A nanobody against ribosomal protein eL18, variant by variant

The starting design is a 123-residue nanobody that rests all three of its CDR loops on large ribosomal subunit protein eL18 from an unclassified Candidatus Altiarchaeales. Every structure and binding effect described here is a computed prediction, and nothing has been measured.

Target sequence: MPRTHEYEDPTRLRLIEELKEAARKNNAKIWRAIAKELSRSRKNRCSVNIWKINRYTSKGDVVVVPGKLLGDGTLDHKVEIAAFRFTESAKKKIEAAGGCVRTIPELVKKNPKGSNVIIMG

Starting nanobody: EVQLVESGGGLVQPGGSLRLSCAASGFIDDFIYGIGWVRRAPGKGEELVAYIRPVVDRTWYADSVKGRFTISADISKNTAYLQMNSLRVEDTAVYYCARIIGSPRNWRDADYWGQGTLVTVSS

The predicted pose of the binder on its target:
């Protein structure tokens, strides 16, 4: 598993395996799709700013970011968001808009089938 | 980059059927986003007729096509399909495939659009 040059992040690897299991257990393609996004090479991993959440979601949406959620932009409506990582400013903006932040495992536990979840990459 | 290529349009008689395909390619190959079919008919604006989010098996149809059109996707081939049955003259339009990042309510803000495929329904 380890490469000759860089050691893969154990937290990322563990999450990938958790998601693959959740996809099998719950017959839920969404968790396999998220695991695949997390498995991409470093160059191709997603990084999403708050402005993209604001533009492409509506009040009450549930969103998963299979990567980093960064704080650039404004958020003008309530959303529930899970991400691999959040910057502190992204968390503050989500909470200020009345939304909430979760880890990806927490979202899987709450919504095992991933019904109505929007992937934002 | 993502490219969307439509195919399968053509001339068909009323009551006939066509199957449109939308092939996606690029570094985002898994339909983790939504895919919609938008049509533009002469004298009418753009209309989202069908939407799918394959990773959660969520579909939506406009009332004008409900029961006649079926959208589906094959994630392994990065291709979405629109099966159009019981076609009517008013279904004549250019049909565009669009990648819809978020809610289908925001379909006009799709980030990638195909070039369109013409469907003509006439006797």
């Amino acid at each position: 598993m380890p490469r000759t040059h860089e050691y893969e992040d154990p937290t990322r690897l563990r999450l990938i395996e958790e998601l693959k299991e959740a996809a099998r257990k719950n017959n839920a393609k969404i968790w396999r799709a998220i695991a695949k996004e997390l498995s991409r090479s470093r160059k191709n991993r997603c990084s999403v700013n708050i402005w993209k959440i604001n533009r492409y979601t509506s009040k009450g949406d549930v969103v998963v970011v299979p990567g980093k959620l960064l704080g650039d932009g404004t958020l003008d409506h309530k959303v529930e968001i899970a991400a691999f990582r959040f910057t502190e400013s992204a968390k503050k903006k989500i909470e200020a808009a009345g939304g909430c932040v979760r880890t990806i495992p927490e979202l899987v536990k709450k919504n095992p089938k991933g019904s109505n979840v929007i992937i934002m990459g | 980059e993502v490219q969307l290529v439509e195919s399968g349009g053509g001339l068909v008689q009323p009551g006939g059927s066509l199957r449109l395909s939308c092939a996606a390619s690029g570094f985002i190959d898994d339909f983790i986003y939504g895919i919609g079919w938008v049509r533009r008919a002469p004298g009418k604006g753009e209309e989202l007729v069908a939407y799918i989010r394959p990773v959660v098996d969520r579909t939506w149809y406009a009332d004008s096509v409900k029961g006649r059109f079926t959208i589906s996707a094959d994630i392994s081939k990065n291709t979405a399909y629109l099966q159009m049955n019981s076609l009517r003259v008013e279904d004549t339009a250019v049909y565009y495939c669009a990648r819809i990042i978020g809610s289908p309510r925001n379909w006009r803000d799709a980030d990638y659009w195909g070039q369109g495929t013409l469907v003509t329904v006439s006797s």

Residues are numbered sequentially along each chain, without an antibody numbering scheme. In the binder's CDR1, D30 forms a salt bridge with target K36, I32 lies against target E37 and I119, and Y33 reaches the target backbone. In CDR2, V55 and V56 cover target I30, D57 pairs with target K29, and R58 hydrogen-bonds to target N116. In CDR3, I101 and S103 meet target Y56, while R105 and D109 form salt bridges with target D61 and R55, respectively. This design is the current lead at the outset, and each variant is built on, and compared with, the lead of the moment.

The first edit is I101K, at a CDR3 isoleucine that lies against target K52, Y56 and M120. The calculation strongly disfavors it and yields no reliable pose. A likely reason is that lysine brings a charge onto a largely nonpolar patch, beside the already positive target K52.

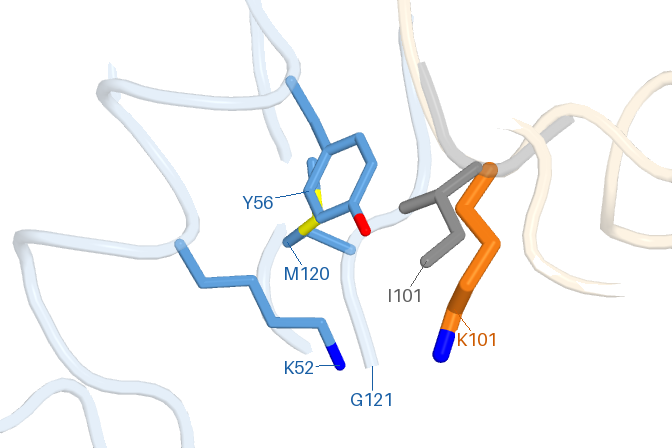
I101K beside target K52, Y56 and M120, with the old side chain in gray, the new one in orange and target residues in blue. Only one of the repeated predictions is pictured each time, with dashes for its possible hydrogen bonds; the text goes by what most predictions agree on, which may be fewer bonds.

Y33T replaces the CDR1 tyrosine that hydrogen-bonds to the backbone of target G121. This variant underperforms badly in silico, and its placement is uncertain. Threonine keeps a hydroxyl but lacks the reach and bulk of the ring, either of which may matter here.

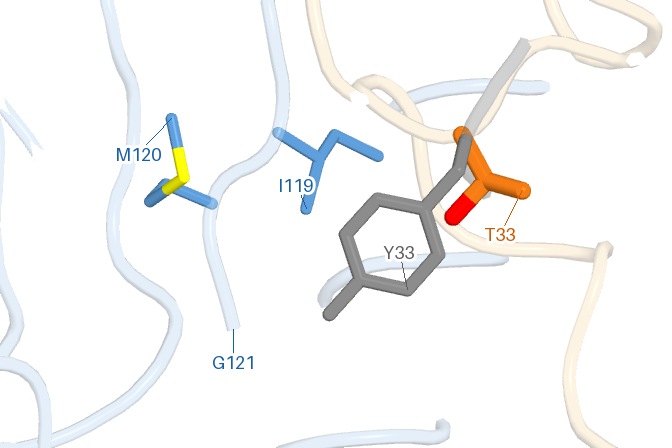
Y33T overlaid on the earlier design's pose, near target I119, M120 and G121.

The next variant combines R53M in CDR2 with G102L in CDR3. The arginine grazes target V117, I118 and I119, and the glycine grazes target Y56 and I118. Together the edits are predicted to be very harmful, leaving no trustworthy pose. Leucine may crowd a tight space, but the effects of the two edits cannot be separated.

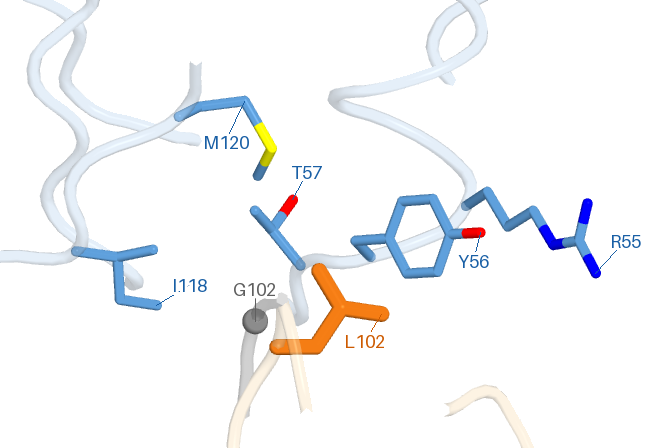
G102L overlaid on the earlier design's pose, among target Y56, I118 and M120.

N106H alters a CDR3 asparagine in light contact with the target stretch from R55 to S58. The calculation favors it, and it becomes the current lead. Histidine hydrogen-bonds to target S58 and to the backbone of R55 and T57, while resting against Y56 and T57. Its ring probably helps by offering polar atoms and a flat packing surface at once.

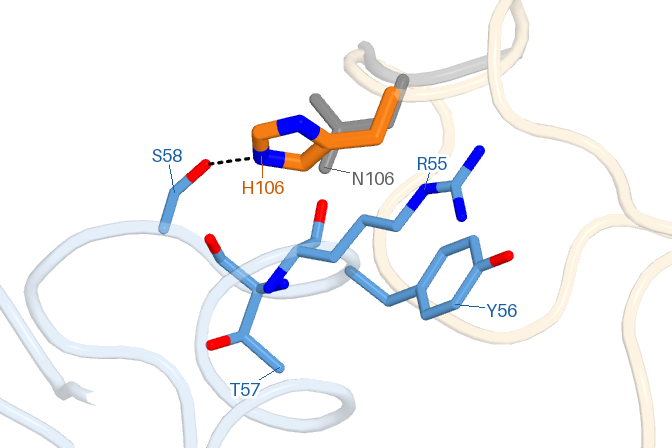
N106H with target R55, Y56, T57 and S58.

In CDR2, V55W changes a valine whose backbone hydrogen-bonds to that of target I30. The variant falls far below the current lead in silico and cannot be placed with confidence. A backbone bond needs the chains to come close, which the large indole may prevent.

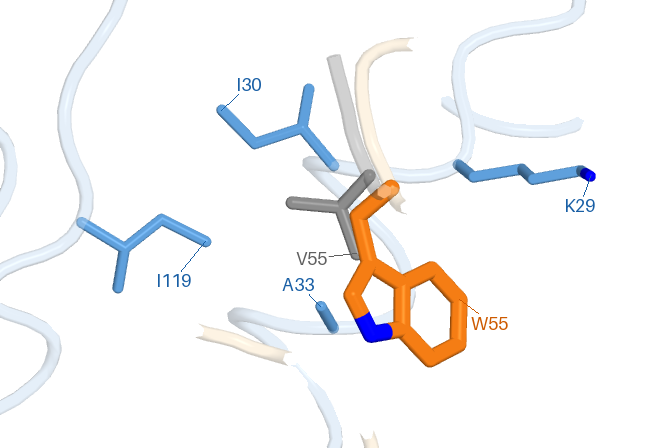
V55W near target K29, I30, A33 and I119.

Next door, V56G removes a side chain that leans on target I30. The edit is heavily disfavored by the calculation, and no dependable pose emerges. Glycine presumably gives up nonpolar contact and also makes the loop more flexible.

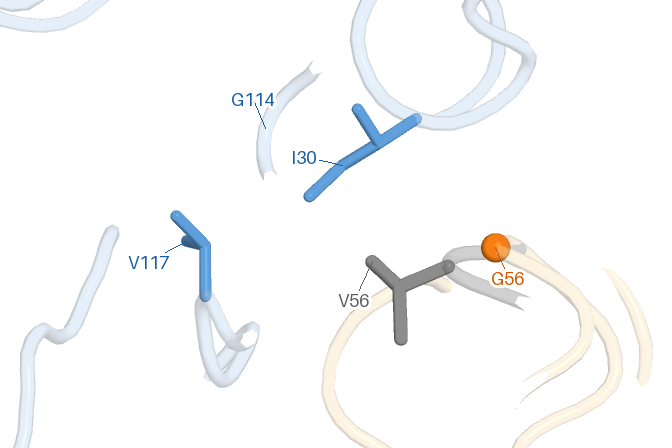
V56G overlaid on the earlier design's pose, with target I30, G114 and V117.

Y33M returns to the CDR1 tyrosine, which in the current lead only brushes target G121. The predicted harm is large, and the pose is unresolved. So faint a contact does not explain the result. Since both threonine and methionine fare poorly, the aromatic ring may support the shape of the binder's own loops.

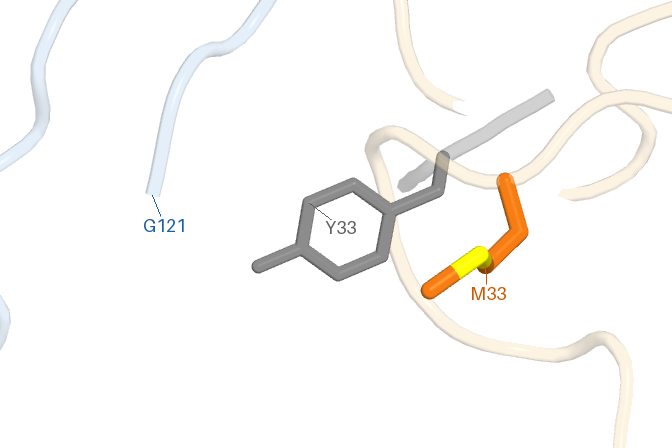
Y33M beside target G121.

I101D puts an acid in place of the isoleucine lying on target K52, Y56 and M120. It underperforms by a wide margin in silico, with no credible pose. Although aspartate could in principle pair with target K52, charges of both signs have now fared badly, suggesting that this patch prefers a nonpolar partner.

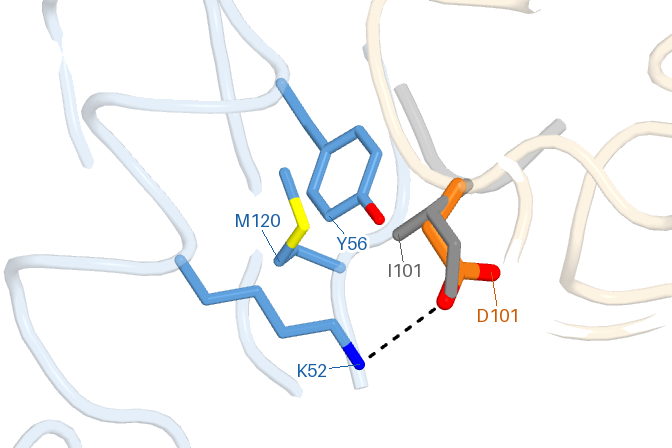
I101D with target K52, Y56 and M120.

H106D replaces the histidine that packs and hydrogen-bonds along target R55 to S58. The calculation strongly disfavors the edit and cannot settle on a pose. Like the earlier asparagine, aspartate has no ring to pack, and its charge probably makes it more costly to draw out of water.

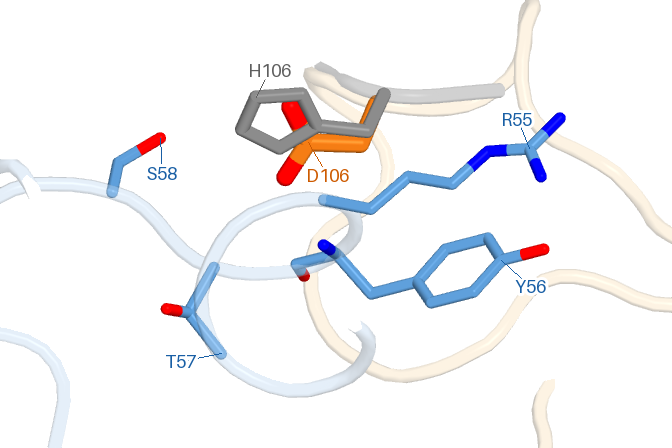
H106D overlaid on the earlier design's pose, along target R55 to S58.

D57Q neutralizes the CDR2 aspartate that forms a salt bridge with target K29. This is predicted to be very harmful, and the variant has no reliable placement. Glutamine can hydrogen-bond but cannot balance the lysine's charge, so the ion pair appears to matter.

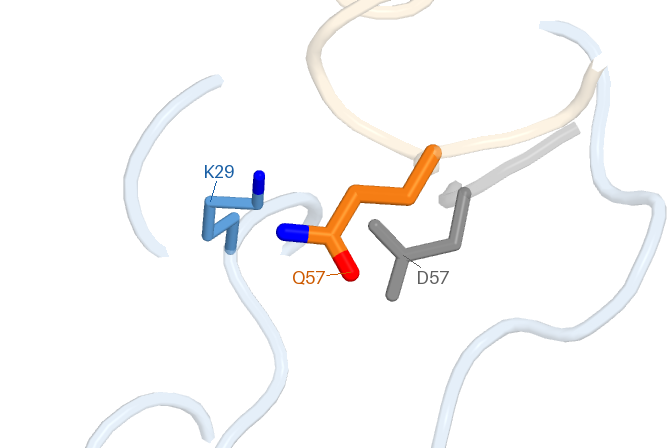
D57Q overlaid on the earlier design's pose, beside target K29.

Two CDR3 edits come together in I101P and R105K. The isoleucine contacts target K52, Y56 and M120, while the arginine, in the current lead, only skims target S58. The pair outperforms the lead in silico, and both edits are carried forward with N106H. Proline rests on target Y56, and lysine still only skims S58. Proline keeps the position nonpolar and may stiffen the loop in a useful shape, though neither edit can be credited alone.

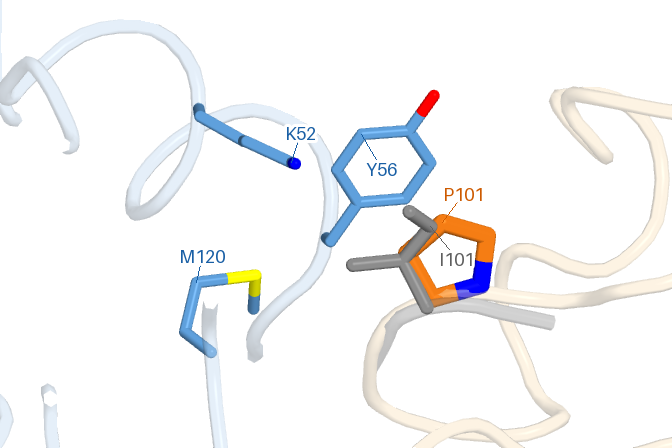
I101P with target K52, Y56 and M120.

G102D adds a side chain to the CDR3 glycine that lightly touches target Y56, I118 and M120. The calculation disfavors it by a large margin and gives no firm pose. There may be little room here, or the loop may need a backbone shape that glycine adopts easily. Either reading also fits the earlier variant containing G102L.

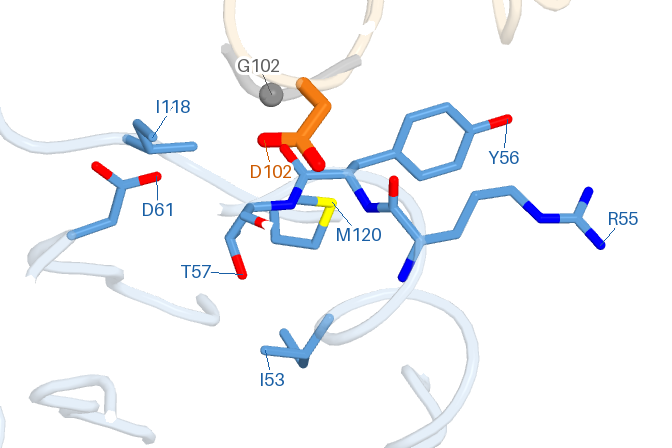
G102D overlaid on the earlier design's pose, among target Y56, D61, I118 and M120.

In CDR1, I28Q changes an isoleucine that makes only glancing contact with target N44. The edit is predicted to be helpful and joins the current lead. The new residue makes a hydrogen bond with target R40 that involves the backbone. A polar residue plausibly suits this polar edge of the site better than a hydrocarbon side chain does.

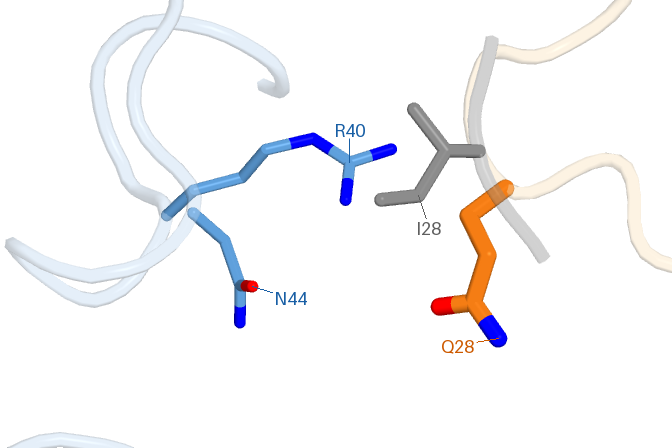
I28Q near target R40 and N44.

Another variant pairs I32D in CDR1 with R58Q in CDR2. The isoleucine lies against target E37 and I119, and the arginine both touches and hydrogen-bonds to target N116. In silico, the variant greatly underperforms the current lead.

Here the binder shifts position. Its D32 forms a salt bridge with target K52 and a hydrogen bond to the backbone of target G121, while its Q58 keeps only faint contacts. Binder F31 takes over the packing on target E37 and I119, and binder R53 bonds to the backbone of target I119. However, the salt bridge from binder D30 to target K36 is lost, as is a backbone hydrogen bond between binder P54 and target K29. The new contacts apparently fail to repay the lost ones, and the share due to each edit is unknown.

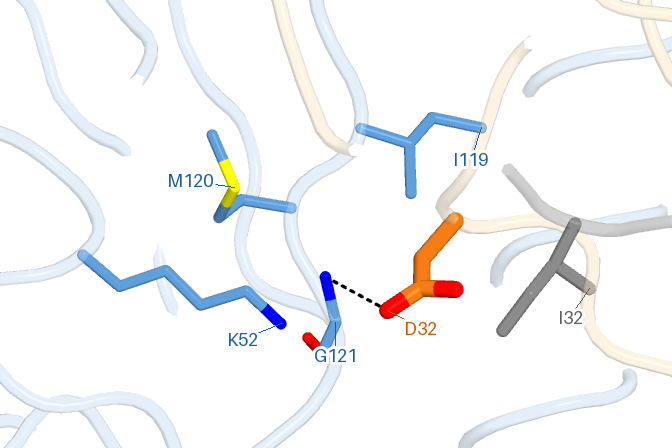
I32D with the old binder overlaid on the new pose, near target K52, I119 and G121.

I32Y, made alone, puts an aromatic ring where that same isoleucine meets target E37 and I119. It is predicted to do substantial harm, and no convincing pose results. Tyrosine may be too large for a spot that seems to suit a compact nonpolar side chain.

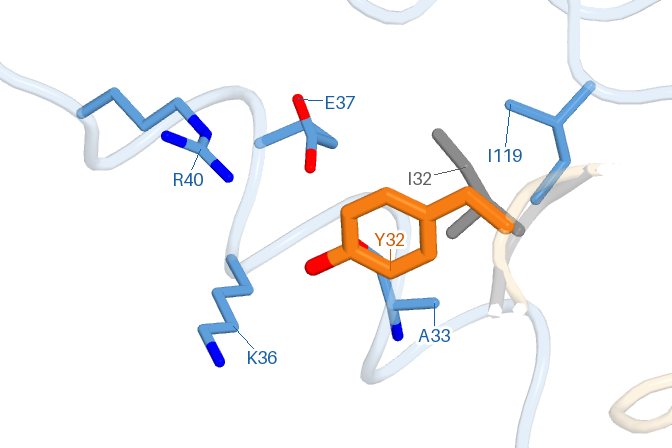
I32Y overlaid on the earlier design's pose, with target K36, E37, R40 and I119.

R53Y replaces the CDR2 arginine that sits loosely by target N116, V117 and I118. The calculation favors this edit, and it is kept. Tyrosine lies against target I118 and hydrogen-bonds to the backbone of target I119. Nearby, binder R58 trades its hydrogen bond with target N116 for one with the backbone of target S115. A ring tipped with a hydroxyl probably suits this mix of nonpolar side chains and accessible backbone.

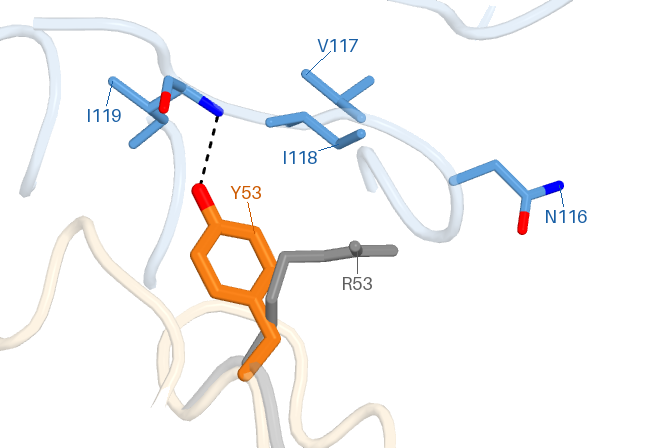
R53Y with target N116, V117, I118 and I119.

This last variant is the best overall. It carries I28Q, R53Y, I101P, R105K and N106H, far outperforms the starting design in silico, and has a confidently predicted interface.

Final nanobody: EVQLVESGGGLVQPGGSLRLSCAASGFQDDFIYGIGWVRRAPGKGEELVAYIYPVVDRTWYADSVKGRFTISADISKNTAYLQMNSLRVEDTAVYYCARIPGSPKHWRDADYWGQGTLVTVSS

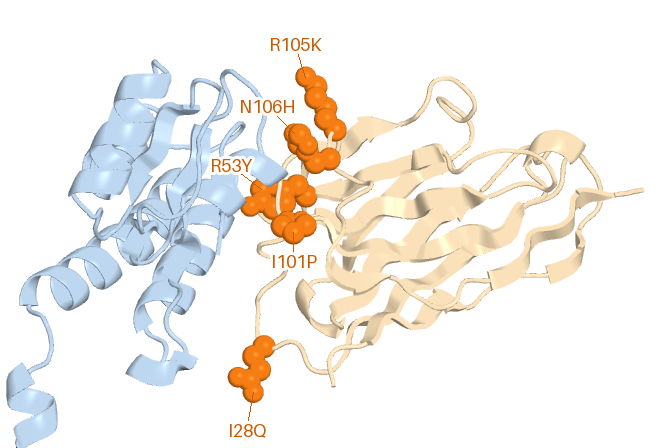
The whole final complex, with the target in pale blue, the binder in pale orange and the side chains that differ from the start as orange spheres.

The predictions favor a binder that gathers CDR3 around target Y56. Binder P101, H106 and D109 all lie against this tyrosine, and binder S103 pairs with its backbone. Binder position 101 does best with a nonpolar residue, 102 with glycine, and 106 with a histidine that can both pack and hydrogen-bond. Proline at 101 is favored only as tested, together with lysine at 105.

Around target K29 and I30, the predictions favor compact valines at binder positions 55 and 56 and a negative charge at 57, with tyrosine at 53 extending the contact to target I118 and I119. In CDR1, they favor a polar glutamine at 28, isoleucine at 32 and tyrosine at 33, in a pose that keeps binder D30 paired with target K36.

The binder changes to avoid, by these calculations, are a charge at 101, an acid at 102 or 106, a bulky ring at 32 or 55, and loss of the ring at 33, the side chain at 56 or the charge at 57. Overall, this target is predicted to prefer snug nonpolar packing combined with hydrogen bonds to its backbone.